# Exploring a minibinder for a NUDIX domain, mutation by mutation

The target is a NUDIX domain-containing protein from the Terrabacteria group.

Target sequence: MGLFIVNVEAALYRDGRWLIIQRGLQEKHAPGALALVGGKADYHGSEPDILEKTVRREVGEEVGLEAGQVHYVHSSSFQTDYGVHVMNIVFLCENPRGEAYAKSPEEVGQLLWMTYEETMEHPDMPPRTKESLRRAEQVRSSL

Starting binder sequence: SFFEAAAEAADDPENRALAAELQELEEQLEELLEEDGASVDSPEAQEVLDQIQEVLNKLYGGGNFLIVVV

A model of the two together, with the target as the first chain:
């Protein structure tokens, strides 16, 4: 039996660049860690499109953007140090609107708008995040 | 999200105790669901899921987590 928390992540693409959030360099744990915008899906009763609604909410709450056009990219799973299984679903968010800022500063230290090449060459980009961006780049280019 | 990065921050004794409690609750749920005719919707399974929600809230903050059992 497996018990999963559901998480969503947003690969936000605008003007040739992907939005990466970075944990503060002075944080005690995982300083400078790189990630996609995202968060856990919450249950609010039976409704359609809960993953898409969650990703739009997280994008607004964390970086102040409207997500734009949302497309499924892929899913993956991982386990936290606490033994919690996570089902992670990644969405491409094309042409988000607004100006990005660290709206949730307890989560986001800074924001980086990076070209695809920059994301793949960054020495501290987590392998899972690279794979998600690789898959998102493929989806984006096929639209 | 930083779920993977949070793994390196698990050195807190209180969080380790919560993780152990979570594991026990998952085992209780597994035993309940292994029985013939068992349902995740049963009052017993829902009670365990409510306790799992409480532990997850202490570890990761508030909300009503979407939990998938496979």
């Amino acid at each position: 039996m497996g018990l999963f928390i559901v998480n969503v992540e947003a690969a936000l693409y605008r003007d040739g660049r992907w939005l990466i959030i970075q944990r503060g360099l002075q944080e005690k744990h995982a300083p400078g860690a790189l990630a996609l915008v995202g968060g856990k899906a919450d249950y609010h009763g039976s409704e359609p499109d809960i993953l898409e609604k969650t990703v739009r909410r997280e994008v607004g709450e964390e970086v102040g953007l409207e997500a734009g056009q949302v497309h499924y990219v892929h899913s993956s799973s991982f386990q936290t140090d606490y033994g919690v299984h996570v089902m992670n679903i990644v969405f491409l968010c094309e042409n988000p609107r607004g100006e990005a800022y660290a709206k949730s500063p307890e989560e986001v230290g800074q924001l980086l708008w990076m070209t695809y090449e920059e994301t793949m060459e960054h020495p501290d980009m987590p392998p899972r995040t690279k794979e998600s961006l690789r898959r998102a780049e493929q989806v984006r280019s096929s639209l | 999200s930083f779920f993977e990065a949070a793994a390196e921050a698990a050195d807190d004794p209180e969080n380790r105790a919560l993780a152990a409690e979570l594991q026990e609750l998952e085992e209780q749920l597994e035993e309940l669901l292994e029985e013939d005719g068992a349902s995740v919707d049963s009052p017993e399974a829902q009670e365990v899921l409510d306790q799992i929600q409480e532990v997850l809230n202490k570890l990761y903050g508030g909300g009503n987590f979407l939990i998938v059992v496979v």

Every structure here is a computer model, and every effect on binding is predicted from those models rather than measured.

## Variant 1

The binder's Ala7 rests against the target's Thr80, while its Ala10 only grazes target Asp81 and Tyr82. How do asparagine in place of Ala7 and isoleucine in place of Ala10 alter the interaction?

Result: The predicted interaction is essentially unaltered, so the starting design stays. Asn7 gives up Thr80 for a faint contact with Asp81, and Ile10, although larger, engages the target no more than alanine does.

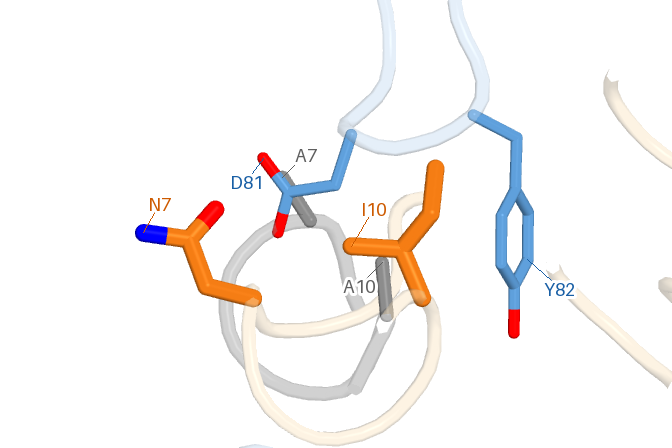
Asparagine and isoleucine (orange) replace Ala7 and Ala10 (gray, overlaid on the new pose), with target Asp81 and Tyr82 in blue. The close-ups each come from a single predicted structure, whose polar contacts are dashed; the text follows the consensus of the predictions, so the two can differ.

## Variant 2

Binder Ala19, in the second helix, meets target Tyr82, and binder Phe65, in a loop, lies against target Ile5 and Lys40. How does leucine in place of both Ala19 and Phe65 look for binding?

Result: Unremarkable, with predicted binding about the same, and neither mutation is kept. Leu19 still meets Tyr82, while Leu65 holds Lys40 but loses Ile5. The binder's Tyr60 picks up both Ile5 and Lys40, which may compensate.

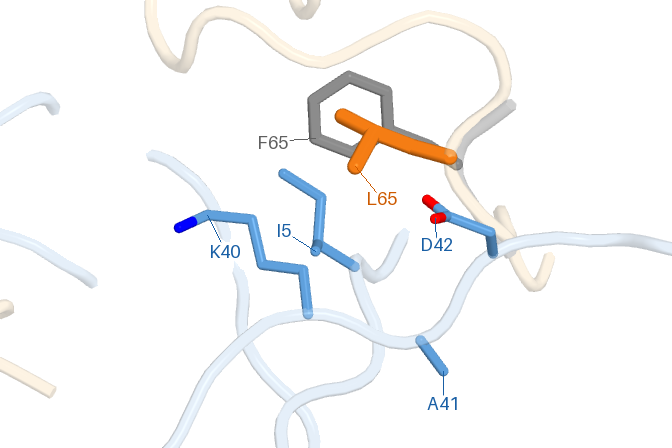
Leucine in place of Phe65, with target Ile5, Lys40, Ala41 and Asp42.

## Variant 3

Binder Leu66 makes backbone hydrogen bonds with target Val6 and Ala41 and nestles against both, as well as target Tyr43. How does binding shift, if at all, with glutamate in place of Leu66?

Result: It is predicted to shift downward, and leucine stays. This variant cannot be placed reliably on the target, so its contacts are unknown. A plausible cause is the cost of putting a charge among largely nonpolar neighbours.

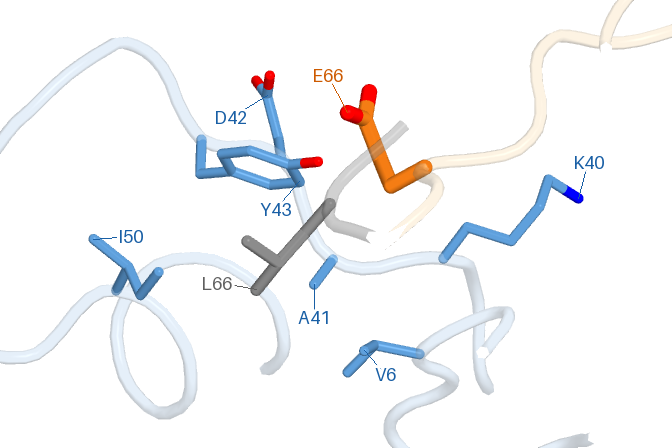
Glutamate in place of Leu66, with target residues including Val6, Ala41 and Tyr43.

## Variant 4

Ile67, in the binder's C-terminal strand, leans on target Leu3. What does methionine in place of Ile67 do to the interaction?

Result: It leaves the modelled interaction much as it is and is not adopted. Met67 also touches Leu3, now joined by binder Ile52, so either hydrophobic side chain seems adequate.

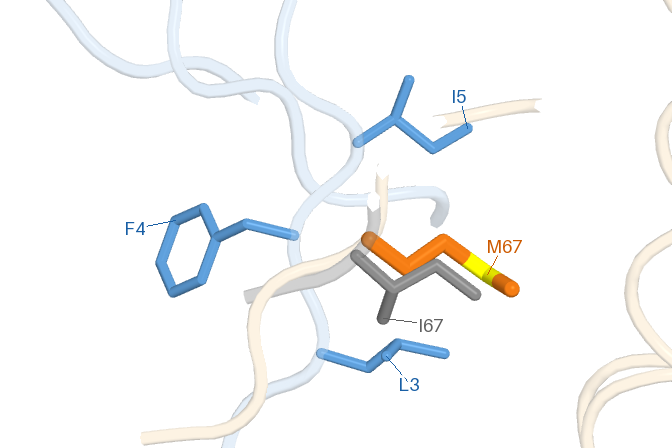
Methionine in place of Ile67, with target Leu3, Phe4 and Ile5.

## Variant 5

Binder Phe65 still lies against target Ile5 and Lys40. How does methionine in place of Phe65 look?

Result: Promising: predicted binding improves, and this becomes the best design so far. Met65 keeps both partners, unlike the earlier leucine. Binder Tyr60 gains contact with Ile5 and a backbone hydrogen bond to Lys40, though binder Leu66 loses its bond to target Val6. A slender, flexible side chain may cover this patch while letting its neighbours settle.

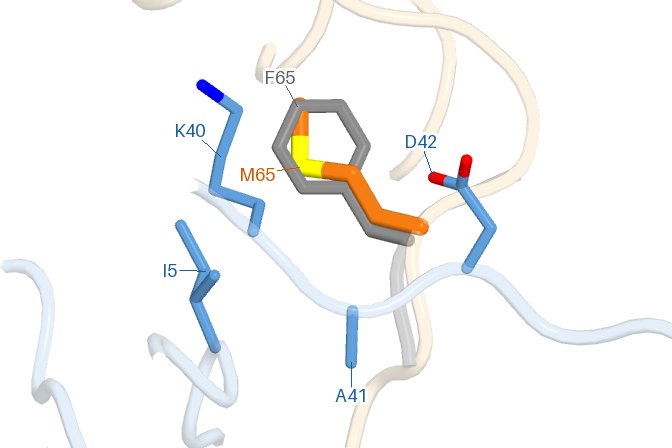
Methionine in place of Phe65, with target Ile5, Lys40, Ala41 and Asp42.

## Variant 6

Ala10 sits in a binder loop, just within reach of target Asp81 and Tyr82. Does binding shift with proline in place of Ala10?

Result: No real shift is predicted, so alanine remains. The backbone of Pro10 accepts a hydrogen bond from Tyr82, but binder Phe3 and Tyr60 lose hydrophobic contacts, perhaps cancelling the gain.

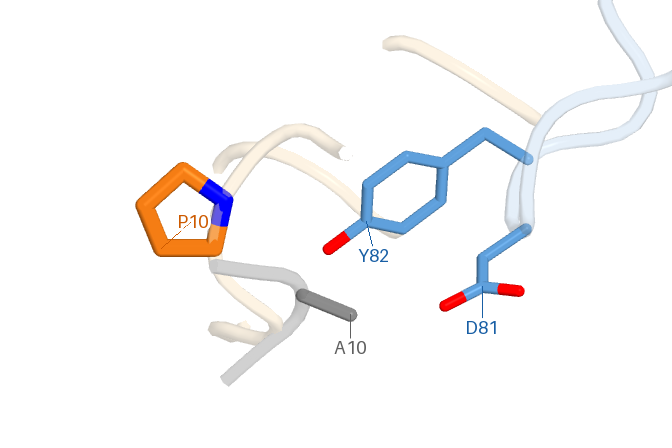
Proline in place of Ala10, with target Asp81 and Tyr82.

## Variant 7

In the binder's first helix, Phe3 now contacts target Lys40, Phe78 and Val86, while Ala7 skims target Asp81 and Tyr82. How do tyrosine in place of Phe3 and phenylalanine in place of Ala7 alter the interaction?

Result: The computed interaction is about the same, and the pair is set aside. Phe7 fits among target Ile5, Asn7, Lys40, Phe78, Thr80 and Val86, partly where Phe3 was, and Tyr3 lies against target Glu9, Phe78, Asn88 and Arg128. Binder Ser1 loses its hydrogen bonds, so gains and losses may balance.

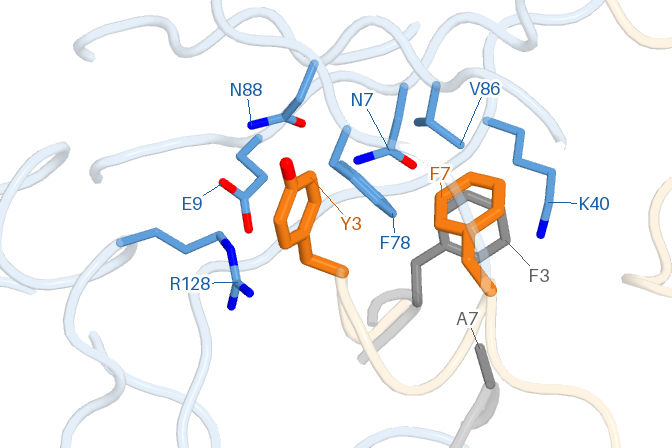
Tyrosine in place of Phe3 and phenylalanine in place of Ala7, with target residues including Phe78, Val86 and Asn88.

## Variant 8

The binder's loop residue Asn64 hydrogen-bonds to the backbone of target Tyr43 through both its backbone and its side chain. How does phenylalanine in place of Asn64 look for binding?

Result: Poor; predicted binding deteriorates, and asparagine stays. Phe64 abandons Tyr43 and takes over target Ile5 and Lys40 from binder Met65, which moves to target Val6 and Ala41. Without its polar anchor, the loop appears to slip by one residue.

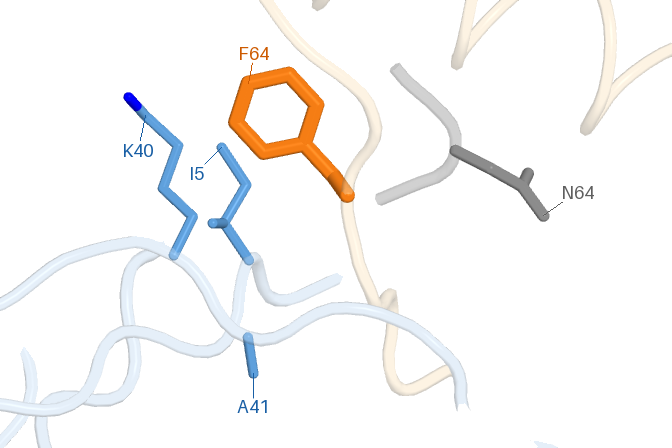
Phenylalanine in place of Asn64, with the old binder overlaid on the new pose beside target Ile5, Lys40 and Ala41.

## Variant 9

Binder Ser1 hydrogen-bonds to target Asn7 and Leu36 and sits against target Gly38, while binder Gly61 brushes target Lys40. How does binding shift with asparagine in place of Ser1 and arginine in place of Gly61?

Result: The predicted shift is downward, and both are dropped. Asn1 makes only glancing contacts, and Arg61 finds no lasting partner. Asparagine may fit the serine's niche badly, or the loop may need glycine's flexibility; this variant cannot separate the two.

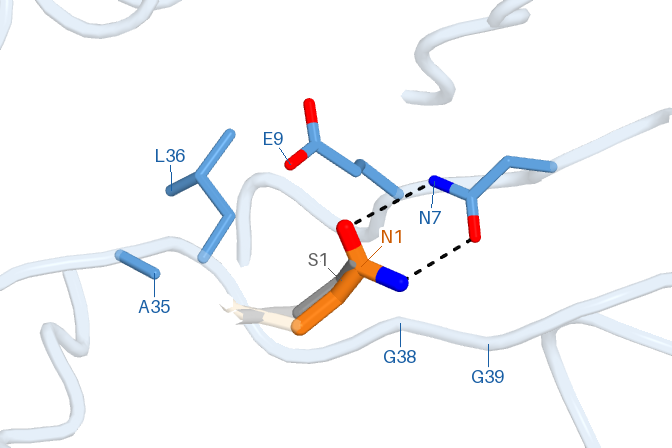
Asparagine in place of Ser1, with target residues including Asn7, Leu36 and Gly38.

## Variant 10

Binder Ala7 and Glu8 hardly reach the target, both skimming its Asp81 and Ala7 also its Tyr82. How do phenylalanine in place of Ala7 and tyrosine in place of Glu8 alter the interaction?

Result: The predicted interaction is greatly enhanced, and both mutations join Met65 in the best design so far. Phe7 fills the same site as in variant 7, and Tyr8 lies against target His29. Binder Ser1 trades its old hydrogen bonds for new ones to target Gly38 and Glu62, and binder Phe2 reaches target Val108. Burying aromatic surface probably helps, but neither mutation is tested alone, and Phe7 brought no gain when paired with Tyr3.

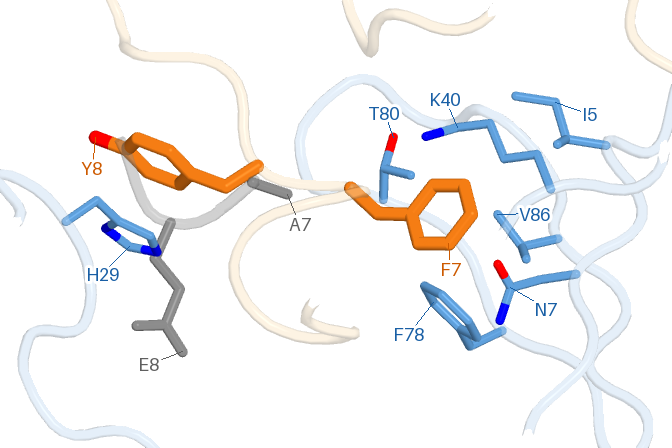
Phenylalanine in place of Ala7 and tyrosine in place of Glu8, with target residues including Ile5, His29, Phe78 and Val86.

## Variant 11

Leu22, in the binder's second helix, only just reaches target Val84. How does tyrosine in place of Leu22 look for binding?

Result: Promising: modelled binding improves, and Tyr22 is carried forward. It presses against target Leu3 and Val84, suggesting that the longer side chain bridges a gap between these hydrophobic residues. Binder Leu66 also regains its backbone hydrogen bond with target Val6.

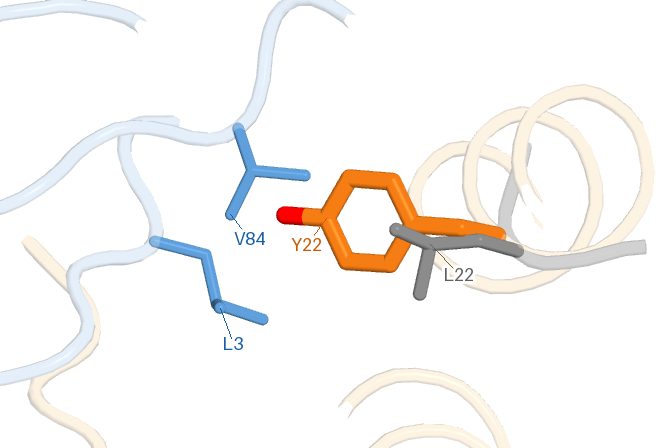
Tyrosine in place of Leu22, with target Leu3 and Val84.

## Variant 12

Binder Phe7 occupies the site around target Phe78 and Val86, and binder Asn64 holds the backbone of target Tyr43. How does binding shift with glutamine in place of Phe7 and valine in place of Asn64?

Result: It shifts sharply downward in the prediction, and neither is kept. Gln7 leaves the site, Val64 swaps Tyr43 for target Ile5 and Lys40, and the binder changes position. Losing the buried ring and losing the loop's anchor could both contribute.

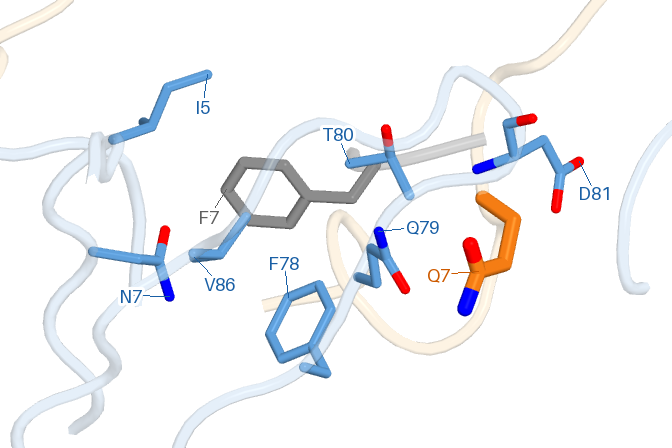
Glutamine in place of Phe7, with target residues including Phe78, Thr80 and Val86.

## Variant 13

The binder ends at Val70, which pairs its backbone with target Gly2 and touches both that residue and target Phe4. How does leucine in place of Val70 alter the interaction?

Result: The interaction is expected to be nearly unaltered, so valine stays. Leu70 keeps the backbone bond and the Phe4 contact, which may be all this position needs.

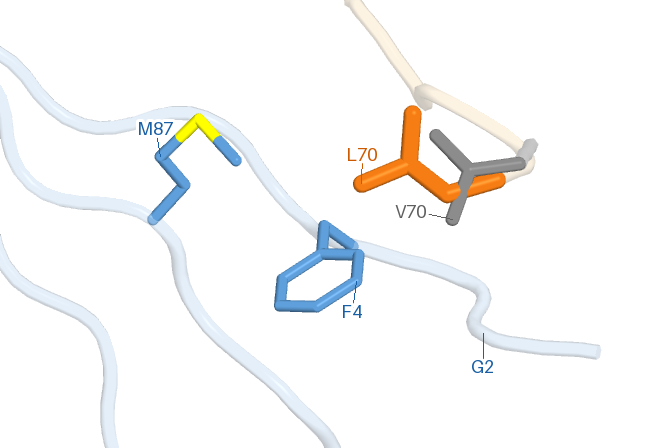
Leucine in place of Val70, with target Gly2, Phe4 and Met87.

## Variant 14

Asp11, in a binder loop, makes only slight contact with target Tyr82. How does valine in place of Asp11 look for binding?

Result: Very poor; predicted binding deteriorates greatly, and aspartate stays. Val11 touches Tyr82 just as lightly, so local contacts do not explain the drop. Farther off, binder Ser1 loses its bonds to target Gly38 and Glu62, hinting that Asp11 helps position the binder's N-terminal segment.

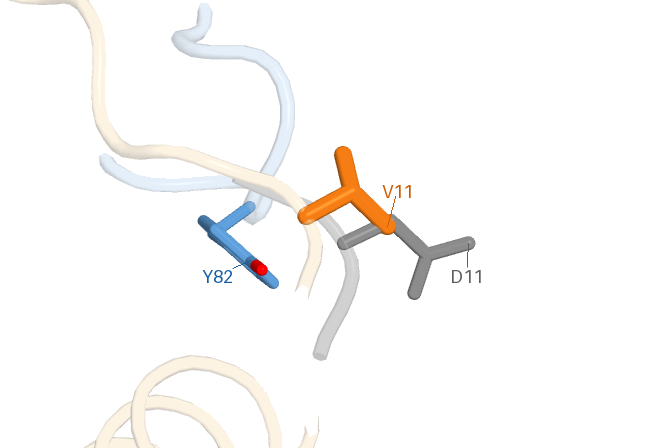
Valine in place of Asp11, with target Tyr82.

## Variant 15

Tyr60, in the binder's third helix, rests on target Thr80 and Val84, hydrogen-bonds to Thr80, and bonds through its backbone to target Lys40. Does binding shift with isoleucine in place of Tyr60?

Result: It is predicted to shift far downward, so tyrosine is retained. Ile60 keeps the backbone bond and touches target Lys40 and Tyr82, but loses Thr80 and Val84, while binder Ser1 changes partners. The ring's reach and its hydroxyl are probably what isoleucine cannot replace.

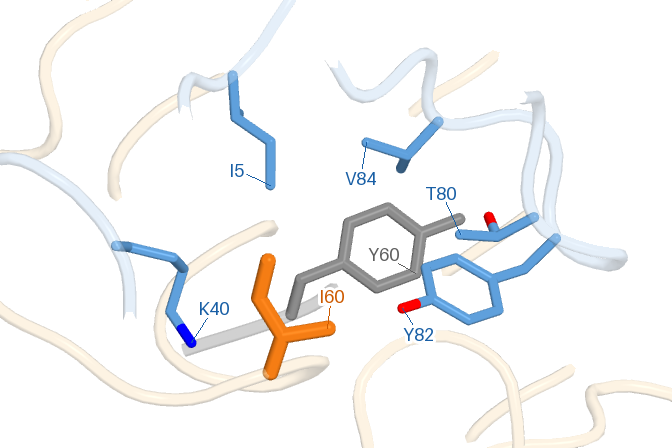
Isoleucine in place of Tyr60, with target residues including Lys40, Thr80 and Val84.

## Variant 16

In the binder's second helix, Leu29 lies against target Met1, which binder Leu33 only brushes. How does isoleucine in place of both Leu29 and Leu33 alter the interaction?

Result: The computed interaction hardly changes, and both leucines stay. Ile29 turns to target Leu3 while Ile33 takes up Met1, apparently an even exchange of hydrophobic contacts.

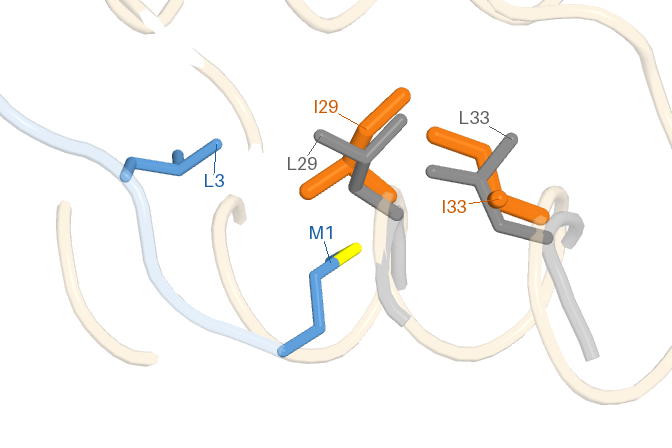
Isoleucine in place of Leu29 and Leu33, with target Met1 and Leu3.

## Variant 17

The binder's loop residue Asp12 grazes target Tyr82. How does threonine in place of Asp12 look for binding?

Result: Unremarkable, with predicted binding about level, and the mutation is not kept. Thr12 remains at the fringe, and binder Ser1 keeps its bonds, so the loop seems not to need a charge here.

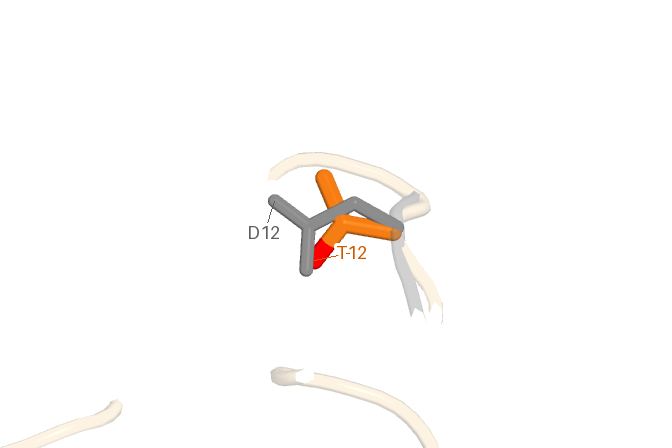
Threonine in place of Asp12, with no target residue near enough to draw.

## Variant 18

Binder Glu30 touches target Met1, and binder Leu66 lies against target Val6 and Ala41, pairing with their backbones. How does binding shift with valine in place of Glu30 and phenylalanine in place of Leu66?

Result: Modelled binding shifts downward, and both are discarded. Val30 still meets Met1, and Phe66 keeps leucine's contacts while adding target Tyr43 and Ile50. The contacts do not explain the decline, and either mutation could be responsible.

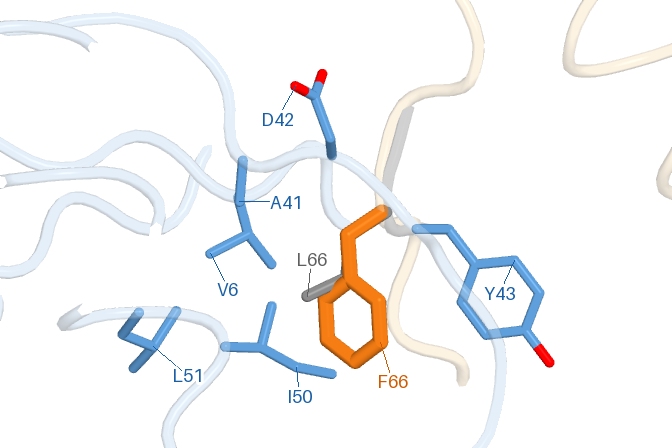
Phenylalanine in place of Leu66, with target residues including Val6, Ala41, Tyr43 and Ile50.

## Variant 19

Binder Phe3 now sits against target Phe78, Asn88 and Arg128, and binder Asn15 against target Tyr82. How do valine in place of Phe3 and phenylalanine in place of Asn15 alter the interaction?

Result: The predicted interaction is greatly diminished, and neither is adopted. Phe15 still meets Tyr82, while Val3 touches target Glu9 and Phe78 but loses Asn88 and Arg128. Binder Phe2 leaves target Ile21 and Gln22 for target Ile5, Asn7 and Lys40. The smaller valine may let the N-terminus rearrange, although Phe15 could share the blame.

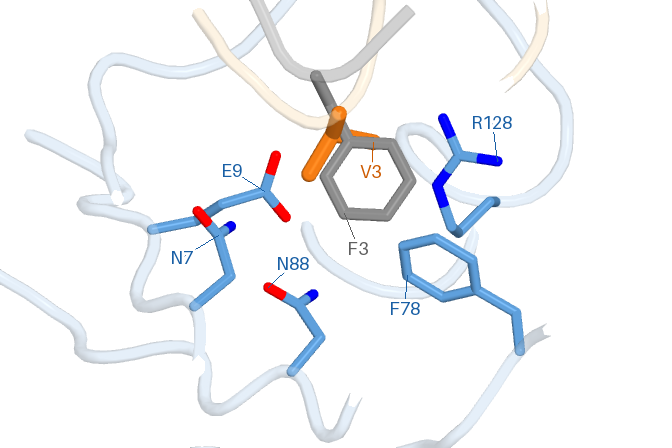
Valine in place of Phe3, with target Asn7, Glu9, Phe78, Asn88 and Arg128.

## The best design overall

Variant 11 is the best design, carrying Phe7, Tyr8, Tyr22 and Met65. It is predicted to bind far better than the starting design, and its interface is modelled with confidence.

Final binder sequence: SFFEAAFYAADDPENRALAAEYQELEEQLEELLEEDGASVDSPEAQEVLDQIQEVLNKLYGGGNMLIVVV

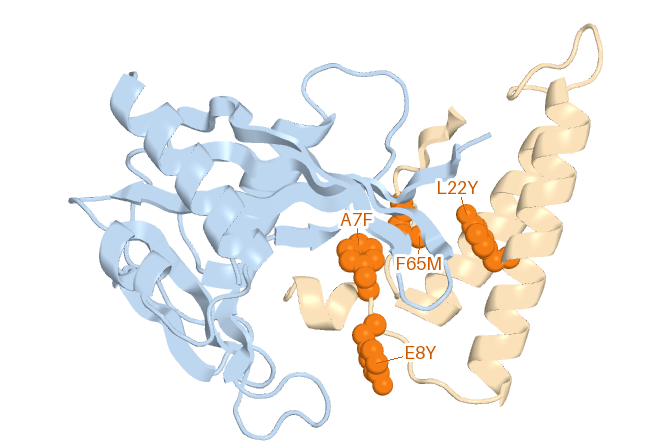
The final complex, with the target pale blue, the binder pale orange and the mutated side chains as orange spheres.

## What this target wants from a binder

The predictions favor an aromatic N-terminal segment on the binder: Phe2 by target Ile21, Phe3 by target Phe78 and Arg128, Phe7 among target Ile5, Phe78 and Val86, and Tyr8 on target His29. The evidence supports these as a group, since none is tested alone. In the binder's later helices, tyrosine is favored at position 22, spanning target Leu3 and Val84, and at position 60, hydrogen-bonding to target Thr80.

The binder's tail pairs with the target's backbone. Here the models favor polar Asn64, flexible Met65 over target Ile5 and Lys40, and nonpolar Leu66, while positions 67 and 70 tolerate a similar hydrophobic residue.

The predictions argue against a negative charge at binder position 66, hydrophobic replacements for Asn64, and giving up the rings at positions 3, 7 or 60. They also favor keeping Asp11, although it scarcely meets the target. Extra contacts alone do not ensure better predicted binding, so check what each mutation displaces elsewhere.